User: The target is a PPOX class F420-dependent oxidoreductase from unclassified Chloroflexota.

Target sequence: MSDPLVQFDRQSFLNLETFKRSGQGVKTPVWFAQEGPTFYVRTGAESGKVKRVRNNGRARIVPSDAQGHPLGEWVEVTARLVEAEEAERANRMVTRKYGVMKMGFDLMNRLQGRSWATIRLDLPVEGGR

Starting binder: DEDEELDNYESRLEYFAFKSVEIFRARGKDDFIVFFRSEAPYLDLTEDDLEEFLQLVEDDYAQ

A model of the two together, with the target as the first chain:
């Protein structure tokens, strides 16, 4: 287990930084699910995060409190959109992690008619063993 | 910025759902309802949303 991954253990939020075409970063606290060096974030399909990731896959993450204050060290990641079975599996992972909190969140958003997207974040593979 | 406003709304909603359940578990139903109602107008949440979310949380809490 690499040191960059350990800081995300038992964390409820991460702060996700994605970048505009200008290079300006936008930081947004989010829920996440983790599978080894891979992280998943479920978000609105028309959100700024999705638009920025679609344009530029560069991103950074850090474990954070609910307000986005860093609790560890920023890590560079590669972001891309996933769909179909991978997105559905990611949704199940988030549901397992957050339980009734996730169910309430989904209920509130389903009743408002919002569409979903899934962002996959990959940490670089650990250099040498 | 409209893109950033949606980002902020989603983050606020995630925090709200997380905090609501935390309050219910620590302080009970009445405090959950007060918190929900105080924040709901800023998130476009309704009394129907409250009723359904409360039922989910009660079902999860009850054994």
């Amino acid at each position: 287990m690499s040191d960059p991954l350990v800081q995300f253990d038992r964390q409820s939020f991460l702060n996700l930084e994605t970048f505009k075409r200008s290079g300006q970063g936008v930081k947004t606290p989010v829920w996440f699910a983790q599978e080894g060096p891979t992280f998943y974030v479920r978000t609105g399909a028309e959100s700024g995060k999705v638009k920025r990731v679609r344009n530029n896959g560069r991103a950074r993450i850090v474990p954070s409190d609910a307000q986005g204050h860093p609790l560890g060290e920023w890590v560079e990641v590669t972001a891309r959109l996933v769909e179909a079975e991978e997105a559905e599996r990611a949704n199940r992972m988030v549901t397992r992690k957050y339980g009734v909190m996730k169910m309430g969140f989904d209920l509130m958003n389903r009743l408002q008619g919002r569409s979903w997207a899934t962002i996959r974040l990959d940490l670089p593979v650990e250099g040498g063993r | 910025d409209e893109d950033e406003e949606l980002d902020n709304y989603e983050s606020r909603l995630e925090y709200f759902a997380f905090k609501s359940v935390e309050i219910f578990r620590a302080r009970g139903k009445d405090d959950f309802i007060v918190f929900f109602r105080s924040e709901a107008p800023y998130l476009d949440l309704t009394e129907d949303d409250l009723e359904e979310f409360l039922q989910l949380v009660e079902d999860d809490y009850a054994q």

Reply: All structures and binding effects discussed here are computed predictions rather than measurements.

User: What happens if the binder's Asp3 goes to Glu, Phe18 to Leu and Leu45 to Arg?

Reply: The variant is predicted to bind far worse. In the baseline, Asp3 forms a salt bridge with the target's Lys51, Phe18 rests against its Phe13 and Met101, and Leu45 meets its Met108. Shrinking or charging a hydrophobic contact could hurt, but the variant has no reliable placement to show which matters.

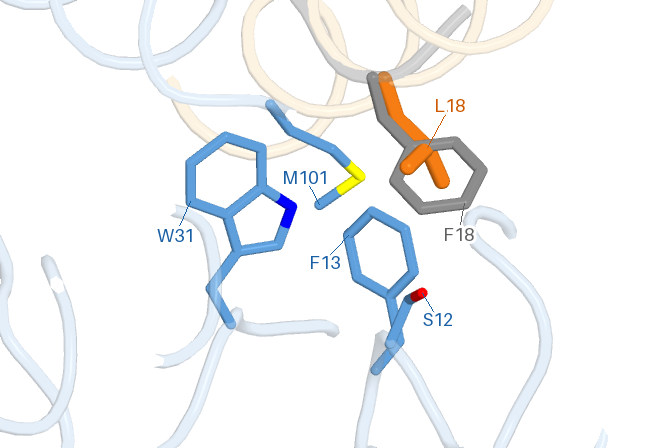
Phe18 to Leu near Phe13, Trp31 and Met101, with the old side chain gray, the new one orange and target residues blue. Throughout, dashed lines are the polar contacts of just the one model drawn; the description keeps to bonds found in a majority of the models.

User: And Asp7 to Thr, Glu14 to Lys and Phe36 to Glu?

Reply: By the model, this is far less likely to bind. Its position is uncertain, but Thr7 cannot keep aspartate's salt bridges to the target's Lys49 and Arg52. The other mutations reverse a charge beside the target's Trp31 and add one near its Met108.

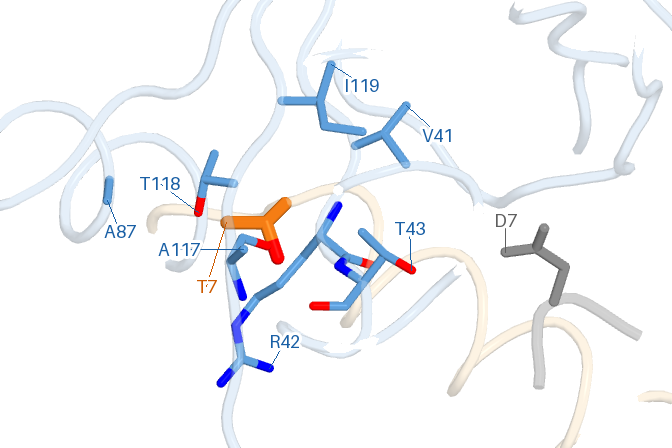
Asp7 to Thr, overlaid on the baseline pose, with the target's Val41, Arg42 and Thr43.

User: What about Leu13 to His, Phe18 to Pro and Phe53 to Tyr?

Reply: Predicted binding is far worse, with no dependable pose. The binder's Leu13 and Phe53 both touch the target's Met108, and their replacements are more polar. Proline could also distort the first helix.

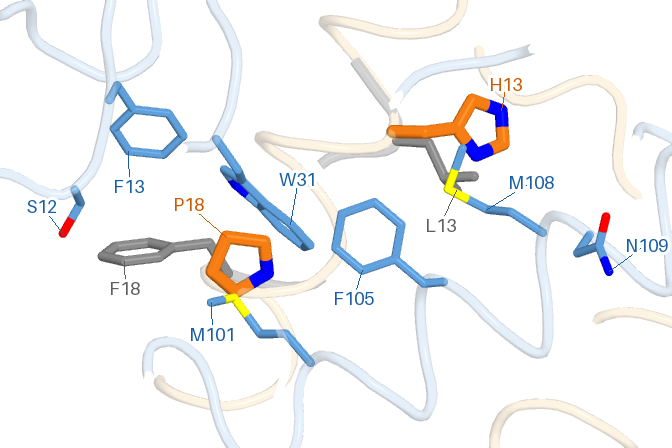
Phe18 to Pro and Leu13 to His, with the target's Phe13, Trp31, Phe105 and Met108.

User: Asp7 to Ile, Tyr9 to His and Ala17 to Val?

Reply: This variant is predicted to bind far worse and cannot be placed confidently. Ile7 lacks the acid that pairs with the target's Lys49 and Arg52. Tyrosine's hydrogen bond to the target's Gln112 and alanine's fit against its Trp31 may suffer too.

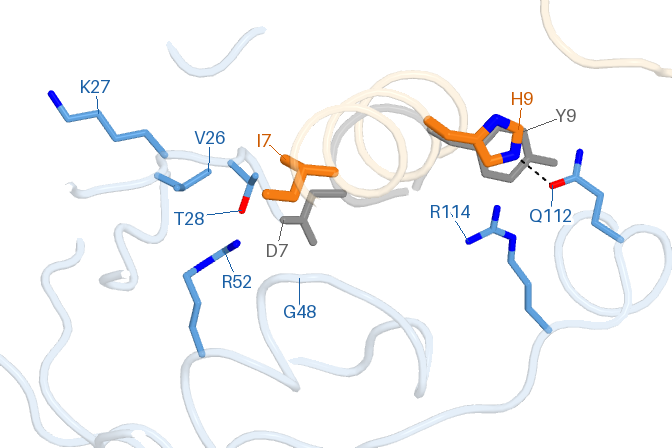
Asp7 to Ile and Tyr9 to His, with the target's Thr28, Arg52 and Gln112.

User: How does Glu10 to Gly fare alone?

Reply: It makes binding far less likely, by the model, and leaves no clear pose. Glu10 hydrogen-bonds to the target's Thr43 and Gly44 backbone and pairs with its Lys49. Glycine offers no side chain for this and probably loosens the helix.

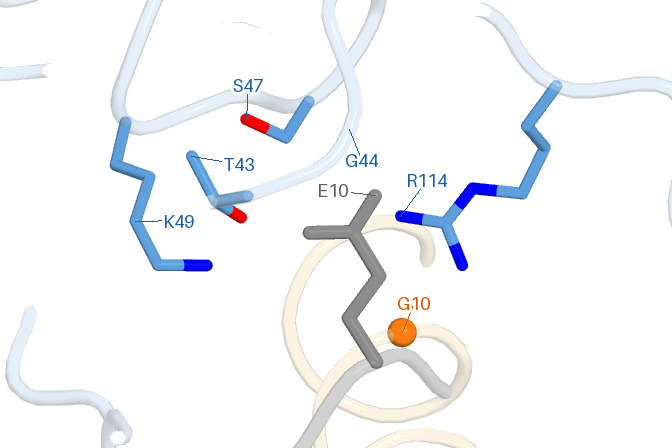
Glu10 to Gly near the target's Thr43, Gly44 and Lys49.

User: And Ser11 to Asp?

Reply: The prediction is for far worse binding, without a settled pose. Ser11 hydrogen-bonds to the backbone of the target's Pro29. A charged aspartate cannot donate that bond and may repel the carbonyl oxygen.

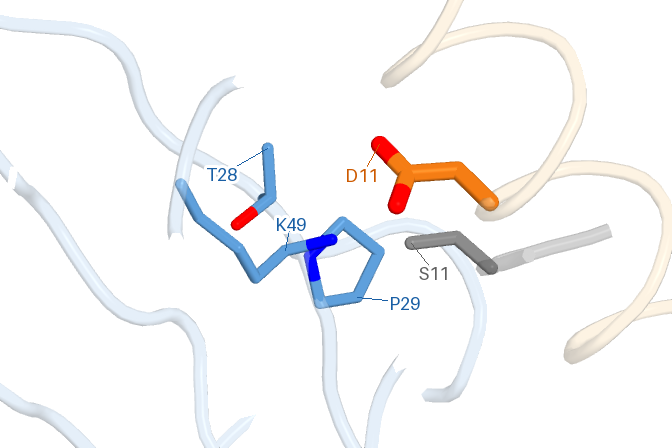
Ser11 to Asp beside the target's Thr28, Pro29 and Lys49.

User: What about Glu4 to Asn, Leu6 to Met and Val57 to Phe?

Reply: Together they are predicted to bind worse. Asn4 loses the salt bridge to the target's Lys20, while Met6 keeps contact with its Ser47 but not Glu46. Phe57, like valine, only grazes the target's Val100, so nothing obvious offsets the losses.

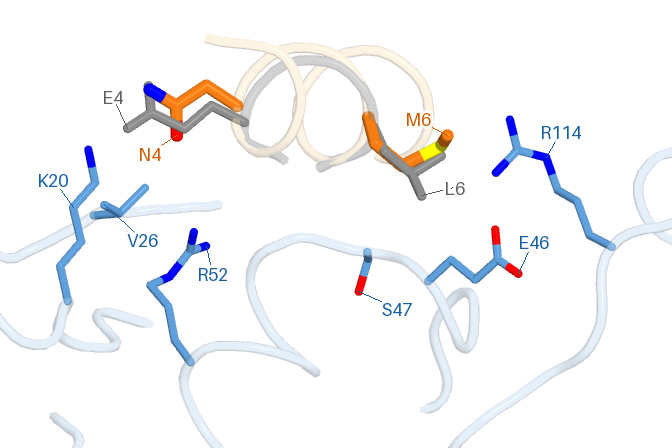
Leu6 to Met and Glu4 to Asn, with the target's Lys20, Glu46 and Ser47.

User: Leu13 to Arg, Arg25 to Ala and Leu56 to Met?

Reply: This one is far less likely to bind, by the model. Arg13 brings charge where leucine lay against the target's Phe105 and Met108, a plausible cause, though no trustworthy pose confirms it. Arg25 had only marginal contacts, and Met56 remains hydrophobic.

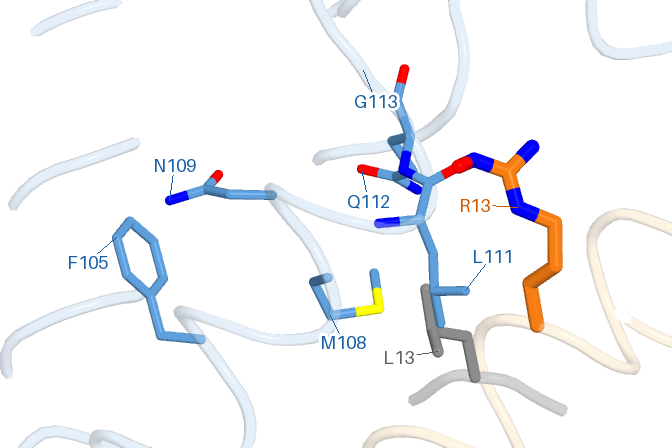
Leu13 to Arg near the target's Phe105, Met108 and Asn109.

User: Asp7 to Gln, Tyr9 to His and Phe53 to Tyr?

Reply: Again the variant is predicted to bind far worse, with its placement unresolved. Gln7 can hydrogen-bond but has no charge for the target's Lys49 and Arg52. That suggests the acid matters, although Asp7 never changes alone.

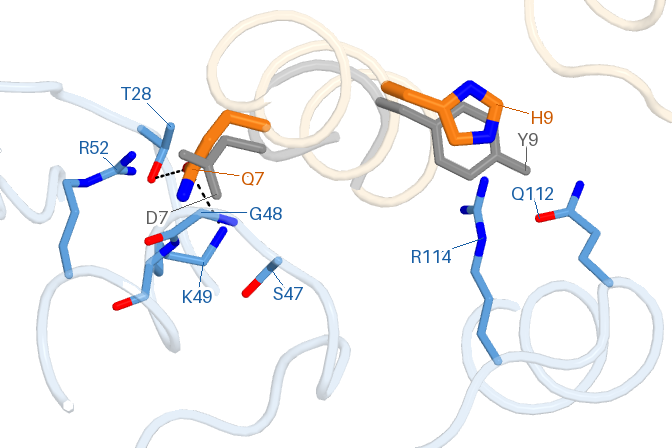
Asp7 to Gln and Tyr9 to His, with the target's Lys49, Arg52 and Gln112.

User: What does Ser11 to Glu do?

Reply: Binding is predicted to be far worse, and no convincing pose emerges. Like aspartate, glutamate is larger than serine and charged, so the site by the target's Pro29 seems to favor a small hydrogen-bond donor.

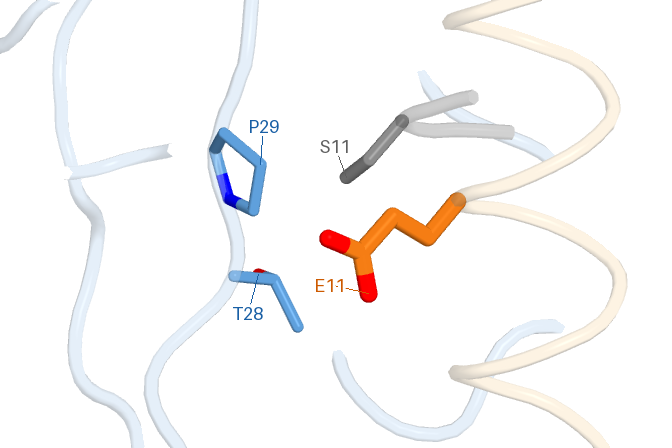
Ser11 to Glu beside the target's Thr28 and Pro29.

User: And Glu14 to His?

Reply: The variant is predicted to bind far better and becomes the baseline. His14 gives up glutamate's hydrogen bond to the target's Trp31 backbone but still lies against Trp31 and Phe105. A mostly neutral ring probably suits these aromatic neighbors better than an acid. The binder's Tyr9 also gains contacts with the target's Arg110 backbone and Leu111.

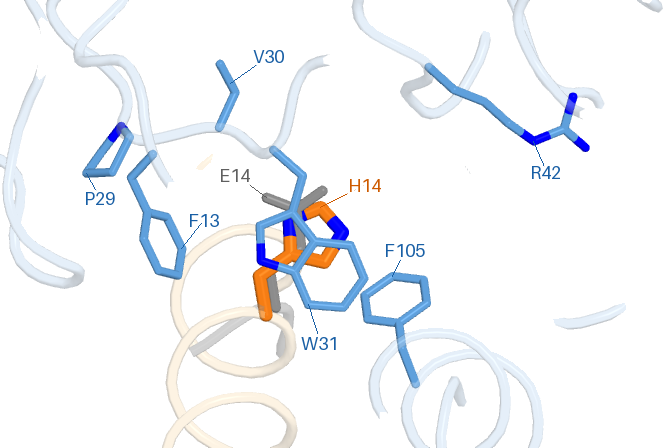
Glu14 to His near the target's Val30, Trp31 and Phe105.

User: From there, Ala17 to Met, Glu52 to Tyr and Phe53 to Tyr?

Reply: By the model, binding becomes far less likely. Met17 extends alanine's contacts to the target's Gly104 and Met108, and Tyr52 stays against its Leu107. However, Tyr53 loses the target's Gly104, and the binder's Tyr9 loses its new contacts. Tyr53 recurs in poorly scoring variants but is never isolated.

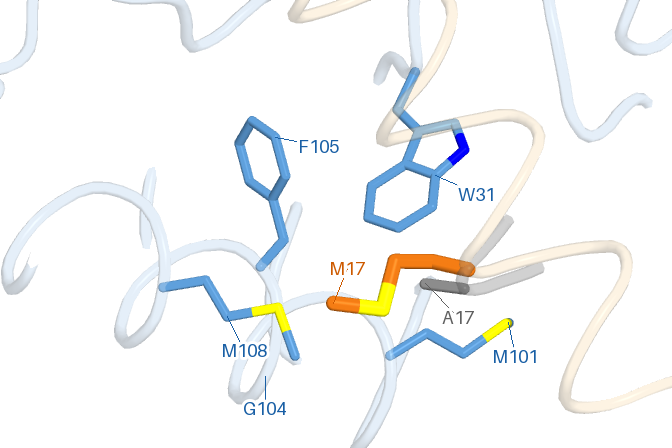
Ala17 to Met among the target's Trp31, Gly104, Phe105 and Met108.

User: Leu6 to Glu, His14 to Gln and Leu56 to Ile?

Reply: This combination is predicted to bind worse. Gln14 restores the hydrogen bond to the target's Trp31 backbone, and Ile56 adds contact with its Val100. But Glu6 loses the target's Leu111, and the binder's Asp3 loses its backbone bond to the target's Gly48. The missing ring at 14 may contribute.

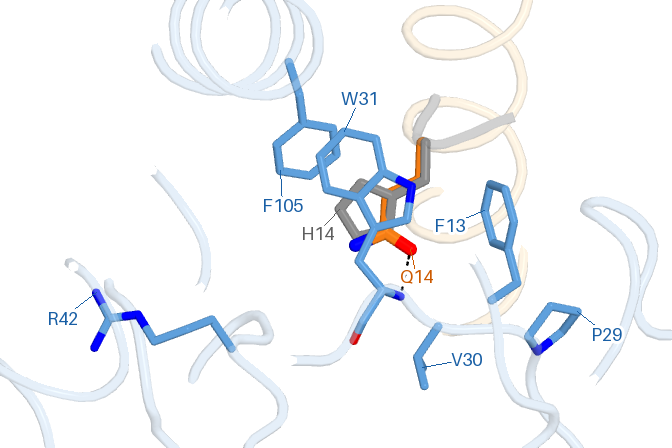
His14 to Gln near the target's Val30, Trp31 and Phe105.

User: What about Asp3 to Pro, Tyr9 to Arg and Asp49 to Met?

Reply: The variant is more likely to bind, by the model, and all three carry forward. Pro3 gives up the salt bridge to the target's Lys51 but keeps the backbone bond to its Gly48, and proline often suits a helix's start. Met49 trades a salt bridge with the target's Arg110 for packing against Arg110 and Met108. Arg9 loses tyrosine's contacts, so the contacts only partly explain the gain.

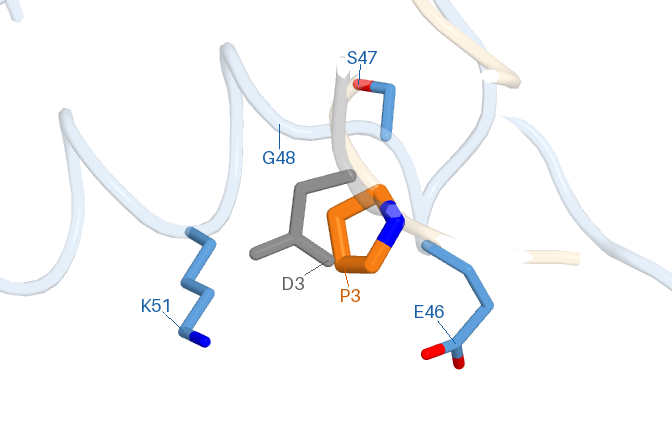
Asp3 to Pro near the target's Ser47, Gly48 and Lys51.

User: Then Glu52 to Met?

Reply: It is predicted to bind worse, so Glu52 stays. Both side chains touch the target's Leu107. The binder gains hydrogen bonds to the target's Gln112 while its first helix loses contact with the target's Ser47, Gln67 and Asn109, which gives no clear explanation.

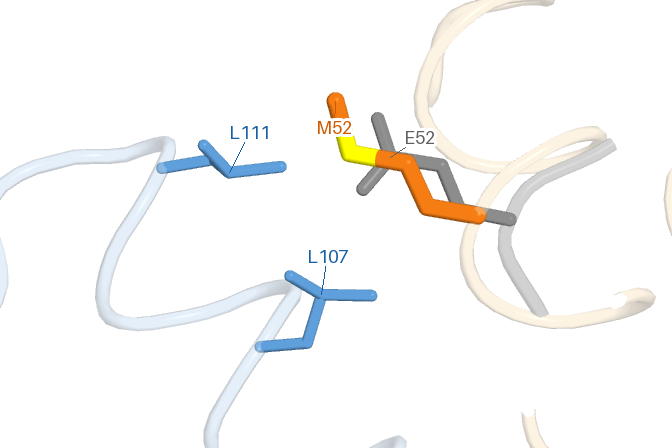
Glu52 to Met beside the target's Leu107 and Leu111.

User: And Ala17 to Met, Phe18 to His and Leu56 to Met?

Reply: These are predicted to bind better and join the baseline. Met17 spreads from the target's Trp31 and Phe105 to its Met101, Gly104 and Met108. His18 loses the target's Ser12 but reaches Tyr98 and hydrogen-bonds to Trp31, while Met56 adds the target's Leu107. Fuller packing may help, but Met17 and Met56 also appeared in poorer variants, so no mutation earns sole credit.

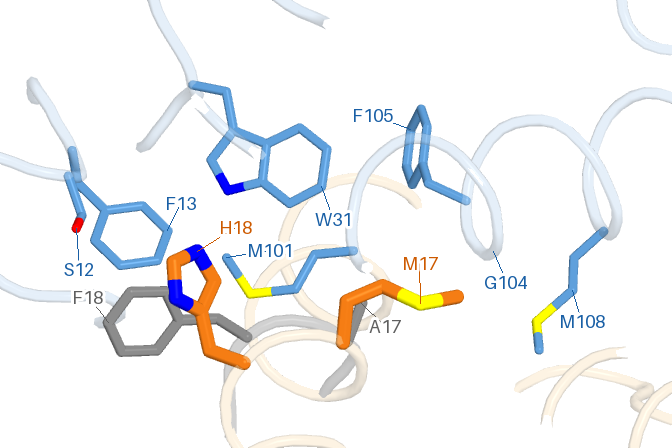
Phe18 to His and Ala17 to Met, with the target's Phe13, Trp31, Met101 and Phe105.

User: Which design is best overall?

Reply: The latest baseline, which is predicted to bind far better than the start. It carries Asp3 to Pro, Tyr9 to Arg, Glu14 to His, Ala17 to Met, Phe18 to His, Asp49 to Met and Leu56 to Met.

Final binder: DEPEELDNRESRLHYFMHKSVEIFRARGKDDFIVFFRSEAPYLDLTEDMLEEFLQMVEDDYAQ

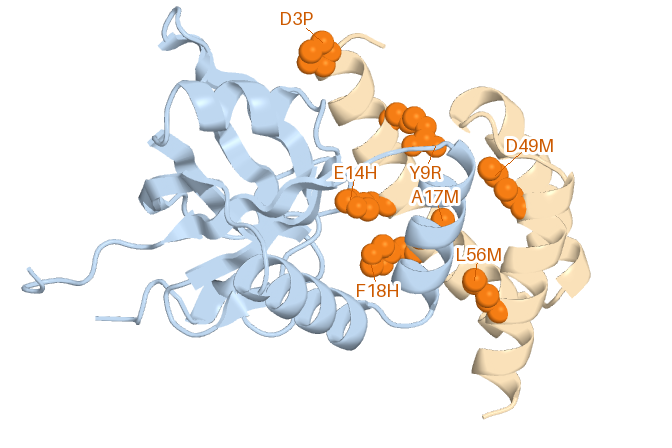
The final complex, with the target pale blue, the binder pale orange and the changed side chains as orange spheres.

User: What does this target want from a binder?

Reply: The predictions favor a first helix that joins a polar anchor to a hydrophobic patch. At the anchor, the binder's Glu10 and Asp7 meet the target's Lys49, with Asp7 also reaching Arg52, and Ser11 bonds to the target's Pro29 backbone. At the patch, the binder's His14 lies against the target's Trp31 and Phe105, the clearest single gain.

With less certainty, they favor Met17 and His18 around the target's Trp31, and hydrophobic side chains at binder positions 13, 49, 53 and 56 along the target's helix from Met103 to Leu111.

They disfavor glycine at binder position 10, acids at 11 and methionine at 52. Combined mutations also caution against removing the charge at 7 or making 13 or 53 more polar.